# Substitutions in a minibinder against an ACT domain-containing protein

The target is an ACT domain-containing protein from Spirochaetota.

Target sequence: MKIKQTSVALENKEGRLFELTYLLMRNQIDIRSFFVNEAAEFSGVHMILDKPDLALKVLKEKGYFVREVEVFALKADDRPGGLLKVLTVLKENGLNIEYVYGFGEKHEGKAIFVFRISDIDKAIEVIRSGLVESLDHDKVTGSRAASSWELVDTL

Starting binder sequence: NEEEKKEEMKKKLKEHRKEVEEMLKELEESGKKGKVSKEDLNEAKNKLRKALRFIKYAEHGSPEMMELAVDAYEFAKEVLREMKKKQ

Predicted complex (target, then binder):
């Protein structure tokens, strides 16, 4: 349910992203997905890695500003309105999403999205109960559950 | 309460920034005593300057950047700790 994301602060200088990806490649660490949150002097590079513990060690040894953070993932058909339902459930429960990004791989033919949020434990609890209730409401009103979003246990 | 959490983190980073500034002063004093190589000293100072620059930047950044700045502060502490071992 909780997934390890590796977050790195990089200077906005030519070659810094190449250096990071080269170091990971040399250590045989695969980048399964990433998101860059650009800013003026520094960018946040957020990655889902196949070997997050090794990556954290290697990156710290090389002097990167790096931390491991908890995120969660949802899989769903990529249909209109699906993300809005998730955002609505979270908003109604006072939860703010910091960012969302695509995972880049599909699971059982469904797209996977990674979510960073302020209170991950509450978000997971709310999504479980809220998505179930939302799907049941859609069935009652005759609205099809065109988007069925599910928590991903592991990537 | 998210605004309150942001203000608490901003205050924390200002304290961290000042601590890193003191670490740099400590490194400068160590260099005057000549107990470590010039190369090791310059490398440590550059690492602390990078951390300091990032912390200063992150004080006014997104919550995400603020979280990363805590790791930059921890990195600075480790750099200083390692330099003390070489003395």
């Amino acid at each position: 349910m909780k997934i390890k994301q590796t977050s790195v602060a990089l200077e906005n200088k030519e070659g810094r992203l190449f250096e990071l990806t080269y170091l990971l490649m040399r250590n045989q660490i695969d980048i399964r997905s990433f998101f860059v949150n650009e800013a003026a002097e520094f960018s946040g590079v957020h990655m889902i890695l196949d070997k997050p513990d090794l990556a954290l060690k290697v990156l710290k040894e090389k002097g990167y500003f790096v931390r491991e953070v908890e995120v969660f993932a949802l899989k769903a058909d990529d249909r209109p309105g699906g993300l809005l339902k998730v955002l609505t459930v979270l908003k109604e429960n006072g939860l703010n999403i910091e960012y969302v990004y695509g995972f880049g791989e599909k699971h059982e033919g469904k797209a996977i999205f990674v979510f960073r949020i302020s209170d991950i434990d509450k978000a997971i609890e709310v999504i479980r109960s809220g998505l179930v209730e939302s799907l049941d409401h859609d069935k009652v009103t005759g609205s099809r559950a065109a988007s069925s979003w599910e928590l991903v246990d592991t990537l | 309460n998210e605004e309150e959490k942001k203000e608490e983190m901003k205050k924390k980073l200002k304290e961290h920034r000042k601590e890193v500034e003191e670490m740099l002063k400590e490194l400068e004093e160590s260099g005057k005593k000549g107990k470590v190589s010039k190369e090791d000293l310059n490398e440590a100072k550059n690492k602390l300057r990078k951390a300091l620059r990032f912390i200063k930047y992150a004080e006014h950044g997104s919550p995400e950047m603020m979280e990363l700045a805590v790791d930059a502060y921890e990195f600075a502490k480790e750099v200083l700790r390692e330099m003390k071992k070489k003395q």

All structures and binding outcomes described here are computed predictions, not measurements.

## 1. Ala72Glu/Phe75Trp

In binder helix 3, Ala72 rests against target Phe65, and Phe75 against target Gly63 and Phe65. With Ala72Glu/Phe75Trp, the binder is predicted to be weaker than the starting design, which remains the reference. No reliable bound arrangement emerges. A carboxylate beside the target's aromatic ring or an oversized indole could be responsible.

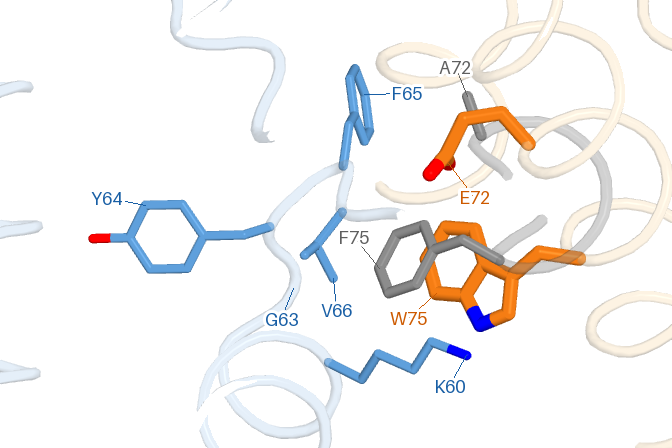
Ala72Glu/Phe75Trp near target Gly63 and Phe65, with old side chains gray, new ones orange and target residues blue. Here and below, any dashes link polar atoms that lie close in one sampled model; the description keeps to bonds found in a majority of the models.

## 2. Val70Ile

Val70Ile enlarges a helix 3 residue that has no persistent target contact. Modelled binding holds steady, and the reference stands. Binder Asp71 gains a salt bridge to target Lys60, but the isoleucine stays off the interface, which probably explains the tolerance.

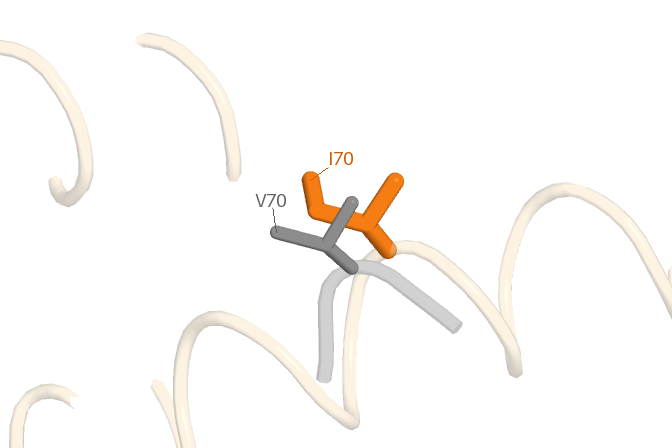
Val70Ile, with no target residue close enough to draw.

## 3. Ala76Ile

Ala76, also in helix 3, makes no lasting contact with the target. The Ala76Ile variant is expected to lose affinity and is set aside. Its placement on the target is uncertain, so contacts cannot explain the loss.

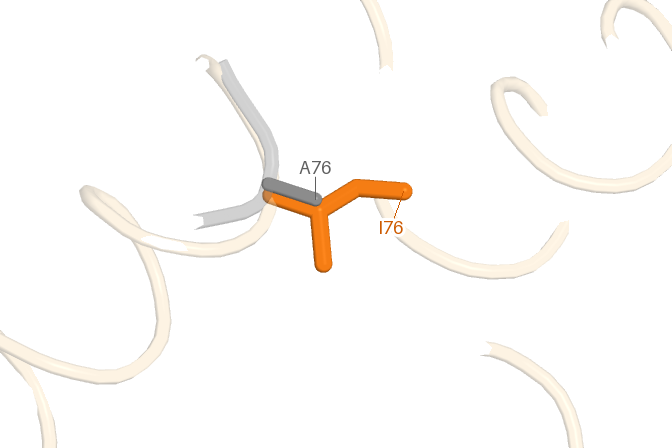
Ala76Ile, with no target residue within drawing range.

## 4. Tyr57Asn/Glu67Asp

Tyr57 in binder helix 2 lies against target Ala39, Glu41 and Phe42 and hydrogen-bonds to the Ala40 backbone. Glu67 in helix 3 forms salt bridges with target Arg67 and Arg116. Carrying Tyr57Asn/Glu67Asp, the modelled complex appears about as stable as the reference, which is retained.

Asn57 hydrogen-bonds to target Glu41 and still meets Phe42, while the shorter Asp67 keeps only the Arg67 bridge. The new polar contact may offset what is lost.

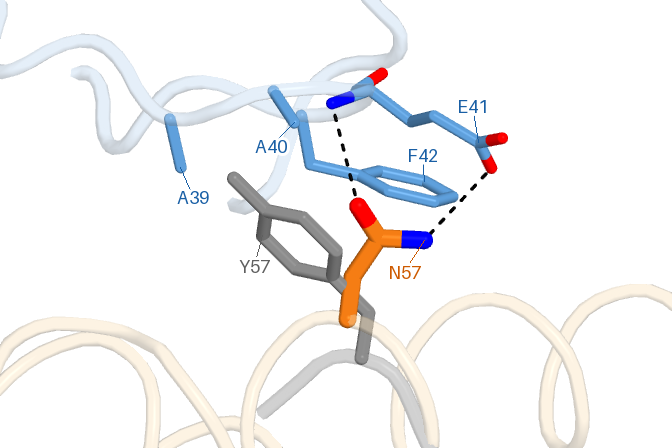
Tyr57Asn beside target Ala39, Ala40, Glu41 and Phe42.

## 5. His16Tyr/Tyr57Phe

His16 in helix 1 has no regular target partner, whereas Tyr57 sits against the target loop from Ala39 to Glu41 and the adjoining Phe42. Under His16Tyr/Tyr57Phe, the interface is predicted to strengthen, and this variant becomes the reference.

Phe57 preserves the packing without the hydrogen bond to target Ala40, and Tyr16 stays off the interface. The hydroxyl may cost more to desolvate than its bond repays, although an indirect effect of Tyr16 cannot be excluded.

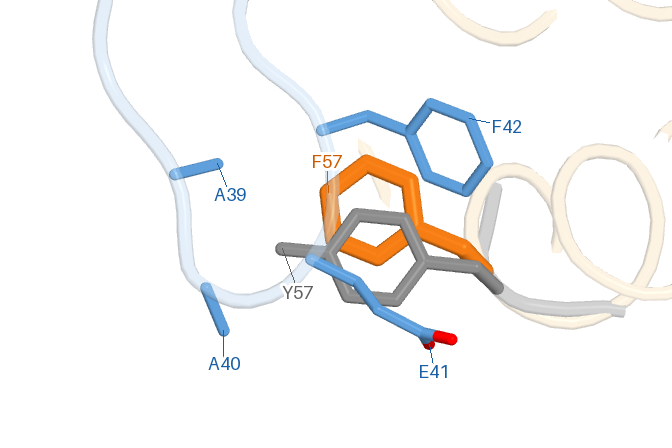
Tyr57Phe beside target Ala39, Ala40, Glu41 and Phe42.

## 6. Phe54Leu

Phe54 in helix 2 covers a hydrophobic patch formed by target Ala9, Phe42 and Phe65. The binder with Phe54Leu is computed to be far weaker than the reference and is discarded. No dependable complex is obtained. In this background, the smaller leucine may leave the patch insufficiently covered.

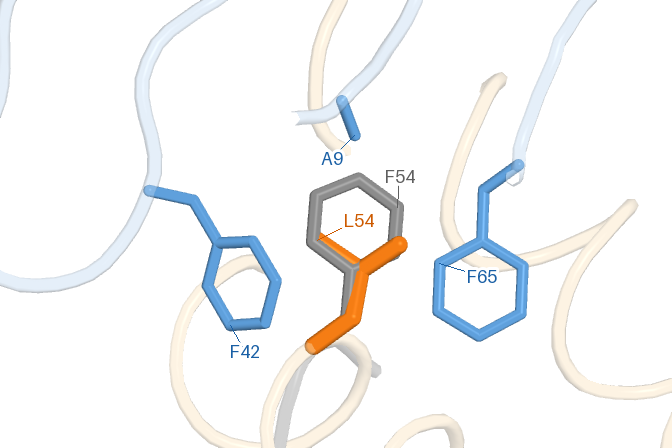
Phe54Leu with target Ala9, Phe42 and Phe65.

## 7. Ser30Met/Lys47Leu/Phe75His

Neither Ser30 in helix 1 nor Lys47 in helix 2 consistently reaches the target, while Phe75 meets target Gly63 and Phe65. With Ser30Met/Lys47Leu/Phe75His, predicted binding rises, and all three substitutions enter the reference.

Leu47 now lies against Gly63 and Phe65. His75 touches target Lys60 and Gly63 and hydrogen-bonds to the Lys60 backbone, while Met30 remains unengaged. Binder Lys50 gains a hydrogen bond to the Gly63 backbone, and binder Glu64 loses a salt bridge to target Arg116. Nonpolar cover for Phe65 with polar bonds alongside plausibly helps, but no substitution can be credited alone.

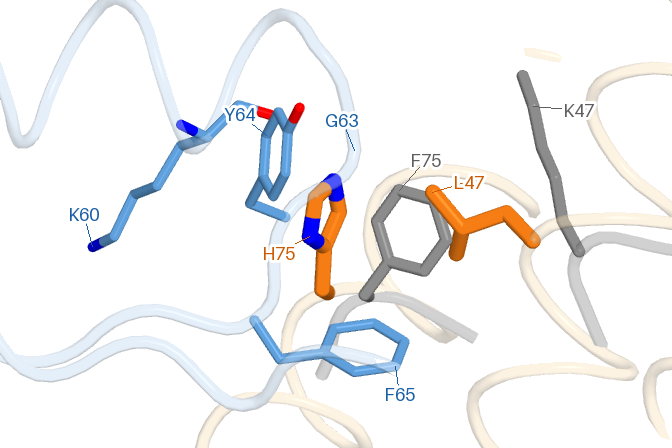
Phe75His and Lys47Leu with target Lys60, Gly63, Tyr64 and Phe65.

## 8. Ala76Ile

Binder Ala76 still lacks a stable target contact. Carrying Ala76Ile, the computed complex appears more stable than the reference and replaces it.

Ile76 just grazes target Phe65. Binder Met65 gains contact with target Phe42 and binder Glu67 a salt bridge to target Arg116, while His75 leaves target Gly63. The same substitution is unfavorable in variant 3, so context matters: replacing the neighboring Phe75 or introducing Leu47 may have created a place for the larger side chain.

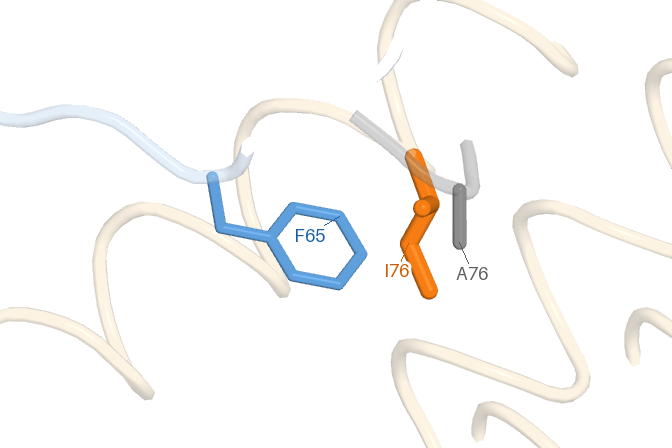
Ala76Ile next to target Phe65.

## 9. Met65Glu/Ala72Gly

In helix 3, Met65 lies along target Phe42 and Ser43, and Ala72 against target Phe65. The Met65Glu/Ala72Gly variant is predicted to lose much affinity and is not kept.

Binder Glu65 only brushes target Ala39, and Gly72 scarcely reaches target Phe65. Binder Leu47 and Lys50 leave that ring as binder Tyr73 moves onto it, suggesting a shifted interface. Glycine removes a packing methyl group and may loosen the helix, though the added charge could also contribute.

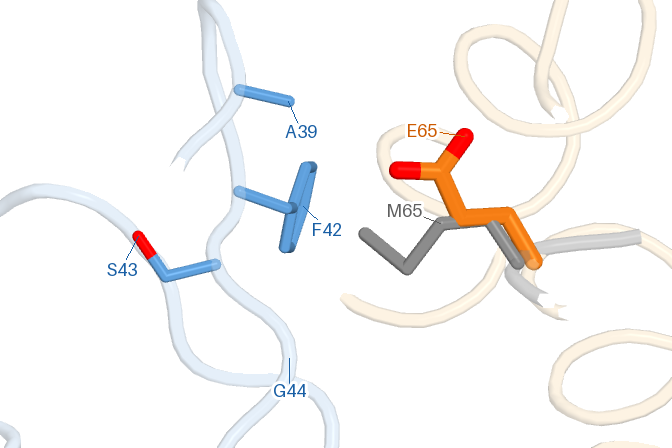
Met65Glu near target Ala39, Phe42, Ser43 and Gly44.

## 10. Phe54Leu

Binder Phe54 still covers target Ala9, Phe42 and Phe65. Under Phe54Leu, the interface is expected to become stronger, and the substitution joins the reference.

Leu54 keeps the same partners. Binder Lys50 gains packing with target Phe42, Leu68 with target Val8, and Ile76 with target Phe65. This reverses the large loss of variant 6. With Leu47 and Ile76 now helping to cover Phe65, a smaller residue at position 54 may let the helices settle closer.

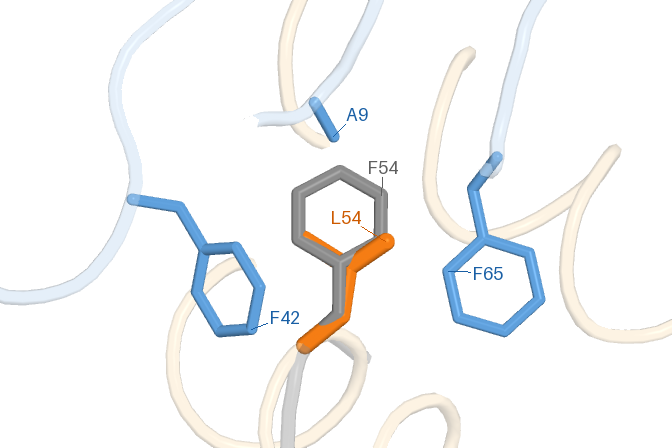
Phe54Leu among target Ala9, Phe42 and Phe65.

## 11. Leu68Phe

Leu68 in helix 3 contacts the target strands at Val8, Ala9, Val66 and Arg67. The binder with Leu68Phe is predicted to be comparable to the reference, which stays. The ring reaches target Ser7 but gives up Val66, and binder Glu64 loses packing against target His46, apparently an even trade.

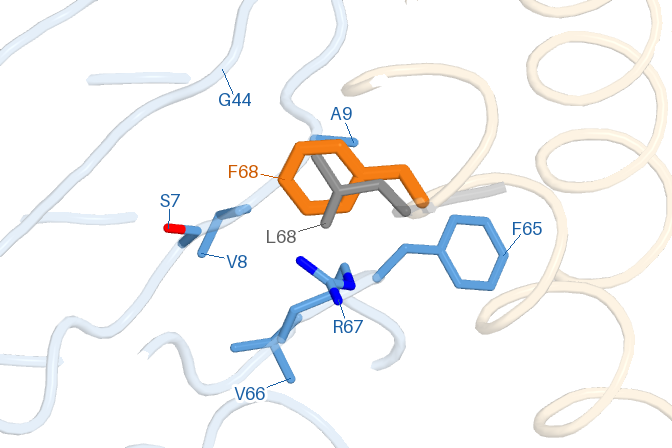
Leu68Phe over target Ser7, Val8, Ala9, Val66 and Arg67.

## 12. Leu68Phe/Asp71Ala

One helical turn from Leu68 and its strand contacts, binder Asp71 lies against target Arg67 and forms a salt bridge with it. With Leu68Phe/Asp71Ala, modelled binding rises, and the pair is carried forward.

Phe68 contacts target Ser7, Val8, Ala9, Gly44 and Arg67, and Ala71 still touches Arg67. Binder Arg53 loses a salt bridge to target Glu41, and Glu64 its packing with target His46. Since Leu68Phe alone is neutral, Asp71Ala makes the difference in this pairing, perhaps by letting the ring settle toward Gly44.

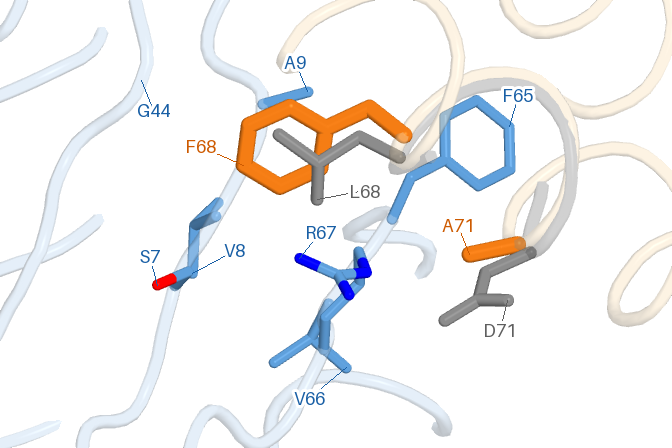
Leu68Phe/Asp71Ala with target Ser7, Val8, Ala9, Gly44 and Arg67.

## 13. Glu67Lys

Binder Glu67 pairs with target Arg67 and Arg116. The Glu67Lys variant is expected to keep roughly the affinity of the reference and is not adopted. Lys67 still leans on Arg67, despite bringing positive charge near both arginines. These salt bridges therefore seem to contribute little, possibly because water screens them.

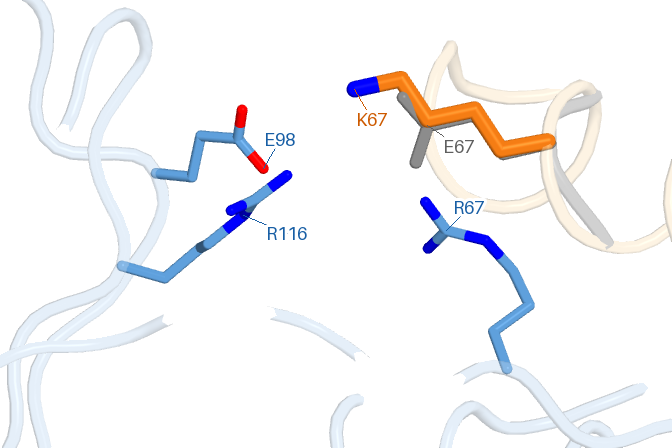
Glu67Lys near target Arg67, Glu98 and Arg116.

## 14. Phe57Tyr/Glu64Asp/Ala72His

Binder Phe57 spans target Ala39 to Phe42, Glu64 in helix 3 hydrogen-bonds to target Asn37 and His46, and Ala72 abuts target Phe65. Carrying Phe57Tyr/Glu64Asp/Ala72His, the modelled complex appears far less stable, and the reference is unchanged.

The binder cannot be placed with confidence. Histidine may crowd Phe65, aspartate may fall short of its partners, and the restored hydroxyl may carry a cost, but these effects are not separable.

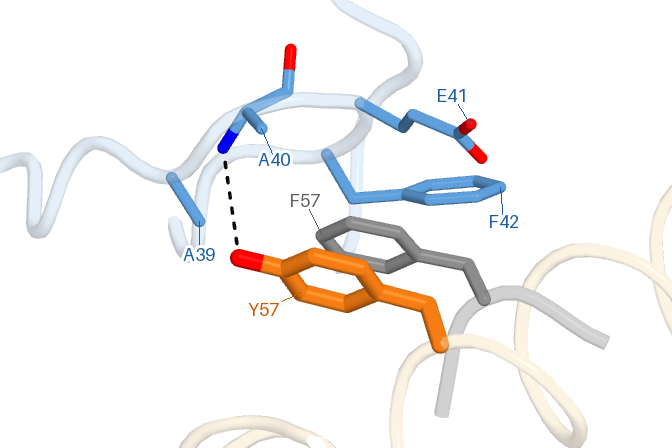
Phe57Tyr beside target Ala39, Ala40, Glu41 and Phe42.

## 15. Arg53Leu/Phe68Trp

Arg53 in helix 2 forms a salt bridge with target Glu11, touches Phe42 and sits near the like-charged Lys13. Binder Phe68 covers the target strands around Val8 and Gly44. Under Arg53Leu/Phe68Trp, the interface is predicted to become much weaker, and the variant is dropped.

Leu53 retains only Phe42. Trp68 leaves target Ser7 and extends to Ser43 and His46, while binder Leu54 loses target Ala9 and Phe65, and Phe57 loses target Ala39. The indole may wedge the surfaces apart, and the missing salt bridge may also matter.

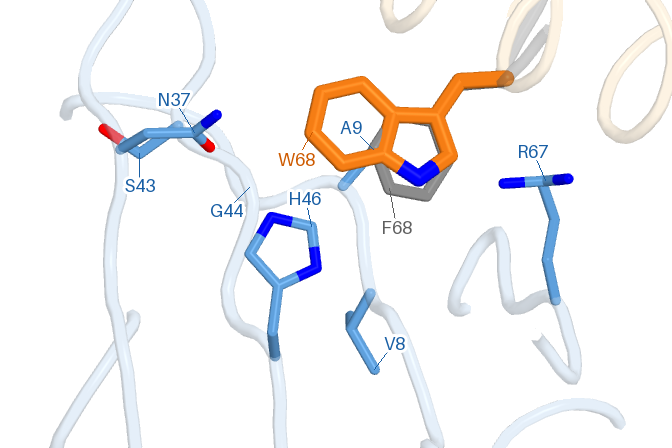
Phe68Trp with target Val8, Ala9, Ser43, Gly44, His46 and Arg67.

## 16. Leu54Ala/Glu64Asp/Ala71Gly

Binder Leu54 occupies the hydrophobic patch, Glu64 bonds to target Asn37 and His46, and Ala71 touches target Arg67. The binder with Leu54Ala/Glu64Asp/Ala71Gly is computed to be far weaker than the reference, which is kept. No trustworthy binding geometry results. Every side chain shrinks, so lost packing, shorter reach and a more flexible helix are all plausible causes.

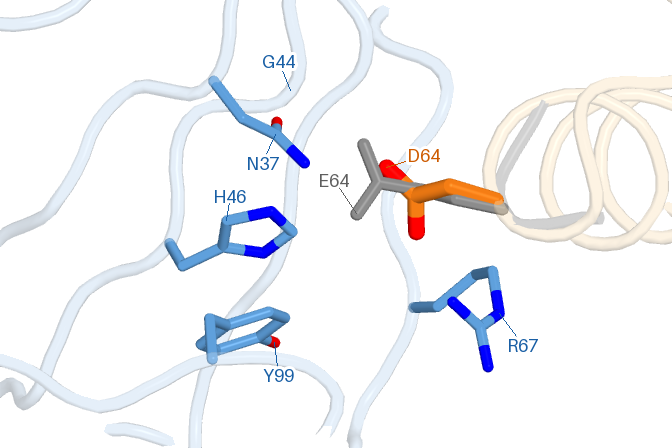
Glu64Asp near target Asn37, His46 and Tyr99.

## 17. Met65Asp

Binder Met65 rests along target Phe42 and Ser43. With Met65Asp, predicted binding holds steady, and the reference remains. Asp65 makes no sustained target contact and binder Leu54 loses target Ala9, while His75 gains a hydrogen bond to the backbone of target Tyr64. Methionine thus seems dispensable, which casts suspicion on Ala72Gly in variant 9, although aspartate is an imperfect stand-in for glutamate.

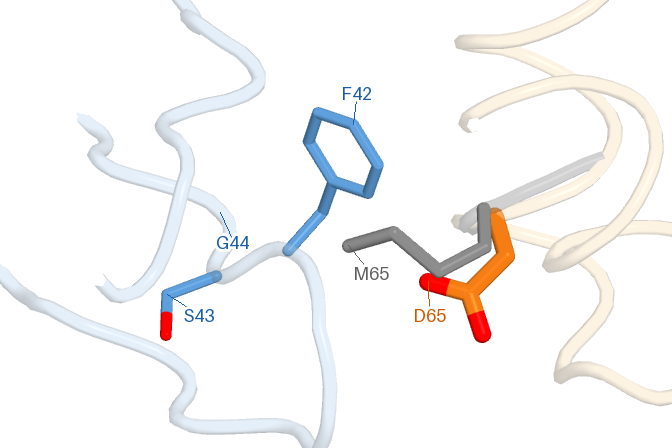
Met65Asp near target Phe42, Ser43 and Gly44.

## What the target favors

The best design is variant 12, which carries His16Tyr/Ser30Met/Lys47Leu/Phe54Leu/Tyr57Phe/Leu68Phe/Asp71Ala/Phe75His/Ala76Ile. It is predicted to bind far better than the starting design, with a confidently modelled interface.

Final binder sequence: NEEEKKEEMKKKLKEYRKEVEEMLKELEEMGKKGKVSKEDLNEAKNLLRKALRLIKFAEHGSPEMMEFAVAAYEHIKEVLREMKKKQ

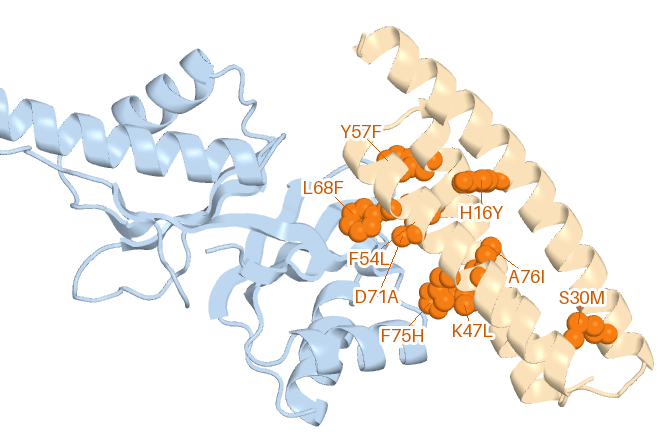
The final complex, with the target pale blue, the binder pale orange and side chains that differ from the start as orange spheres.

The predictions favor closely fitted nonpolar side chains on binder helices 2 and 3. Leu47, Ala51, Leu54, Ala72 and Ile76 surround target Phe65, with His75 alongside at target Lys60. Phenylalanine at position 57 suits the target stretch from Ala39 to Phe42, and phenylalanine at 68, paired with alanine at 71, suits the strands around Val8 and Gly44.

Among polar contacts, the predictions favor keeping binder Arg53 on target Glu11 and binder Glu64 on target Asn37 and His46, though neither is tested alone. Binder position 65 tolerates aspartate, and 67 a reversed charge.

Substitutions to avoid, on the evidence of combined variants only, are tryptophan at 68 or 75, alanine at 54, glycine at 71 or 72, and a bulky or charged residue at 72. Fit depends on the neighbors: Leu54 and Ile76 are favored only after other substitutions have reshaped the surface facing target Phe65.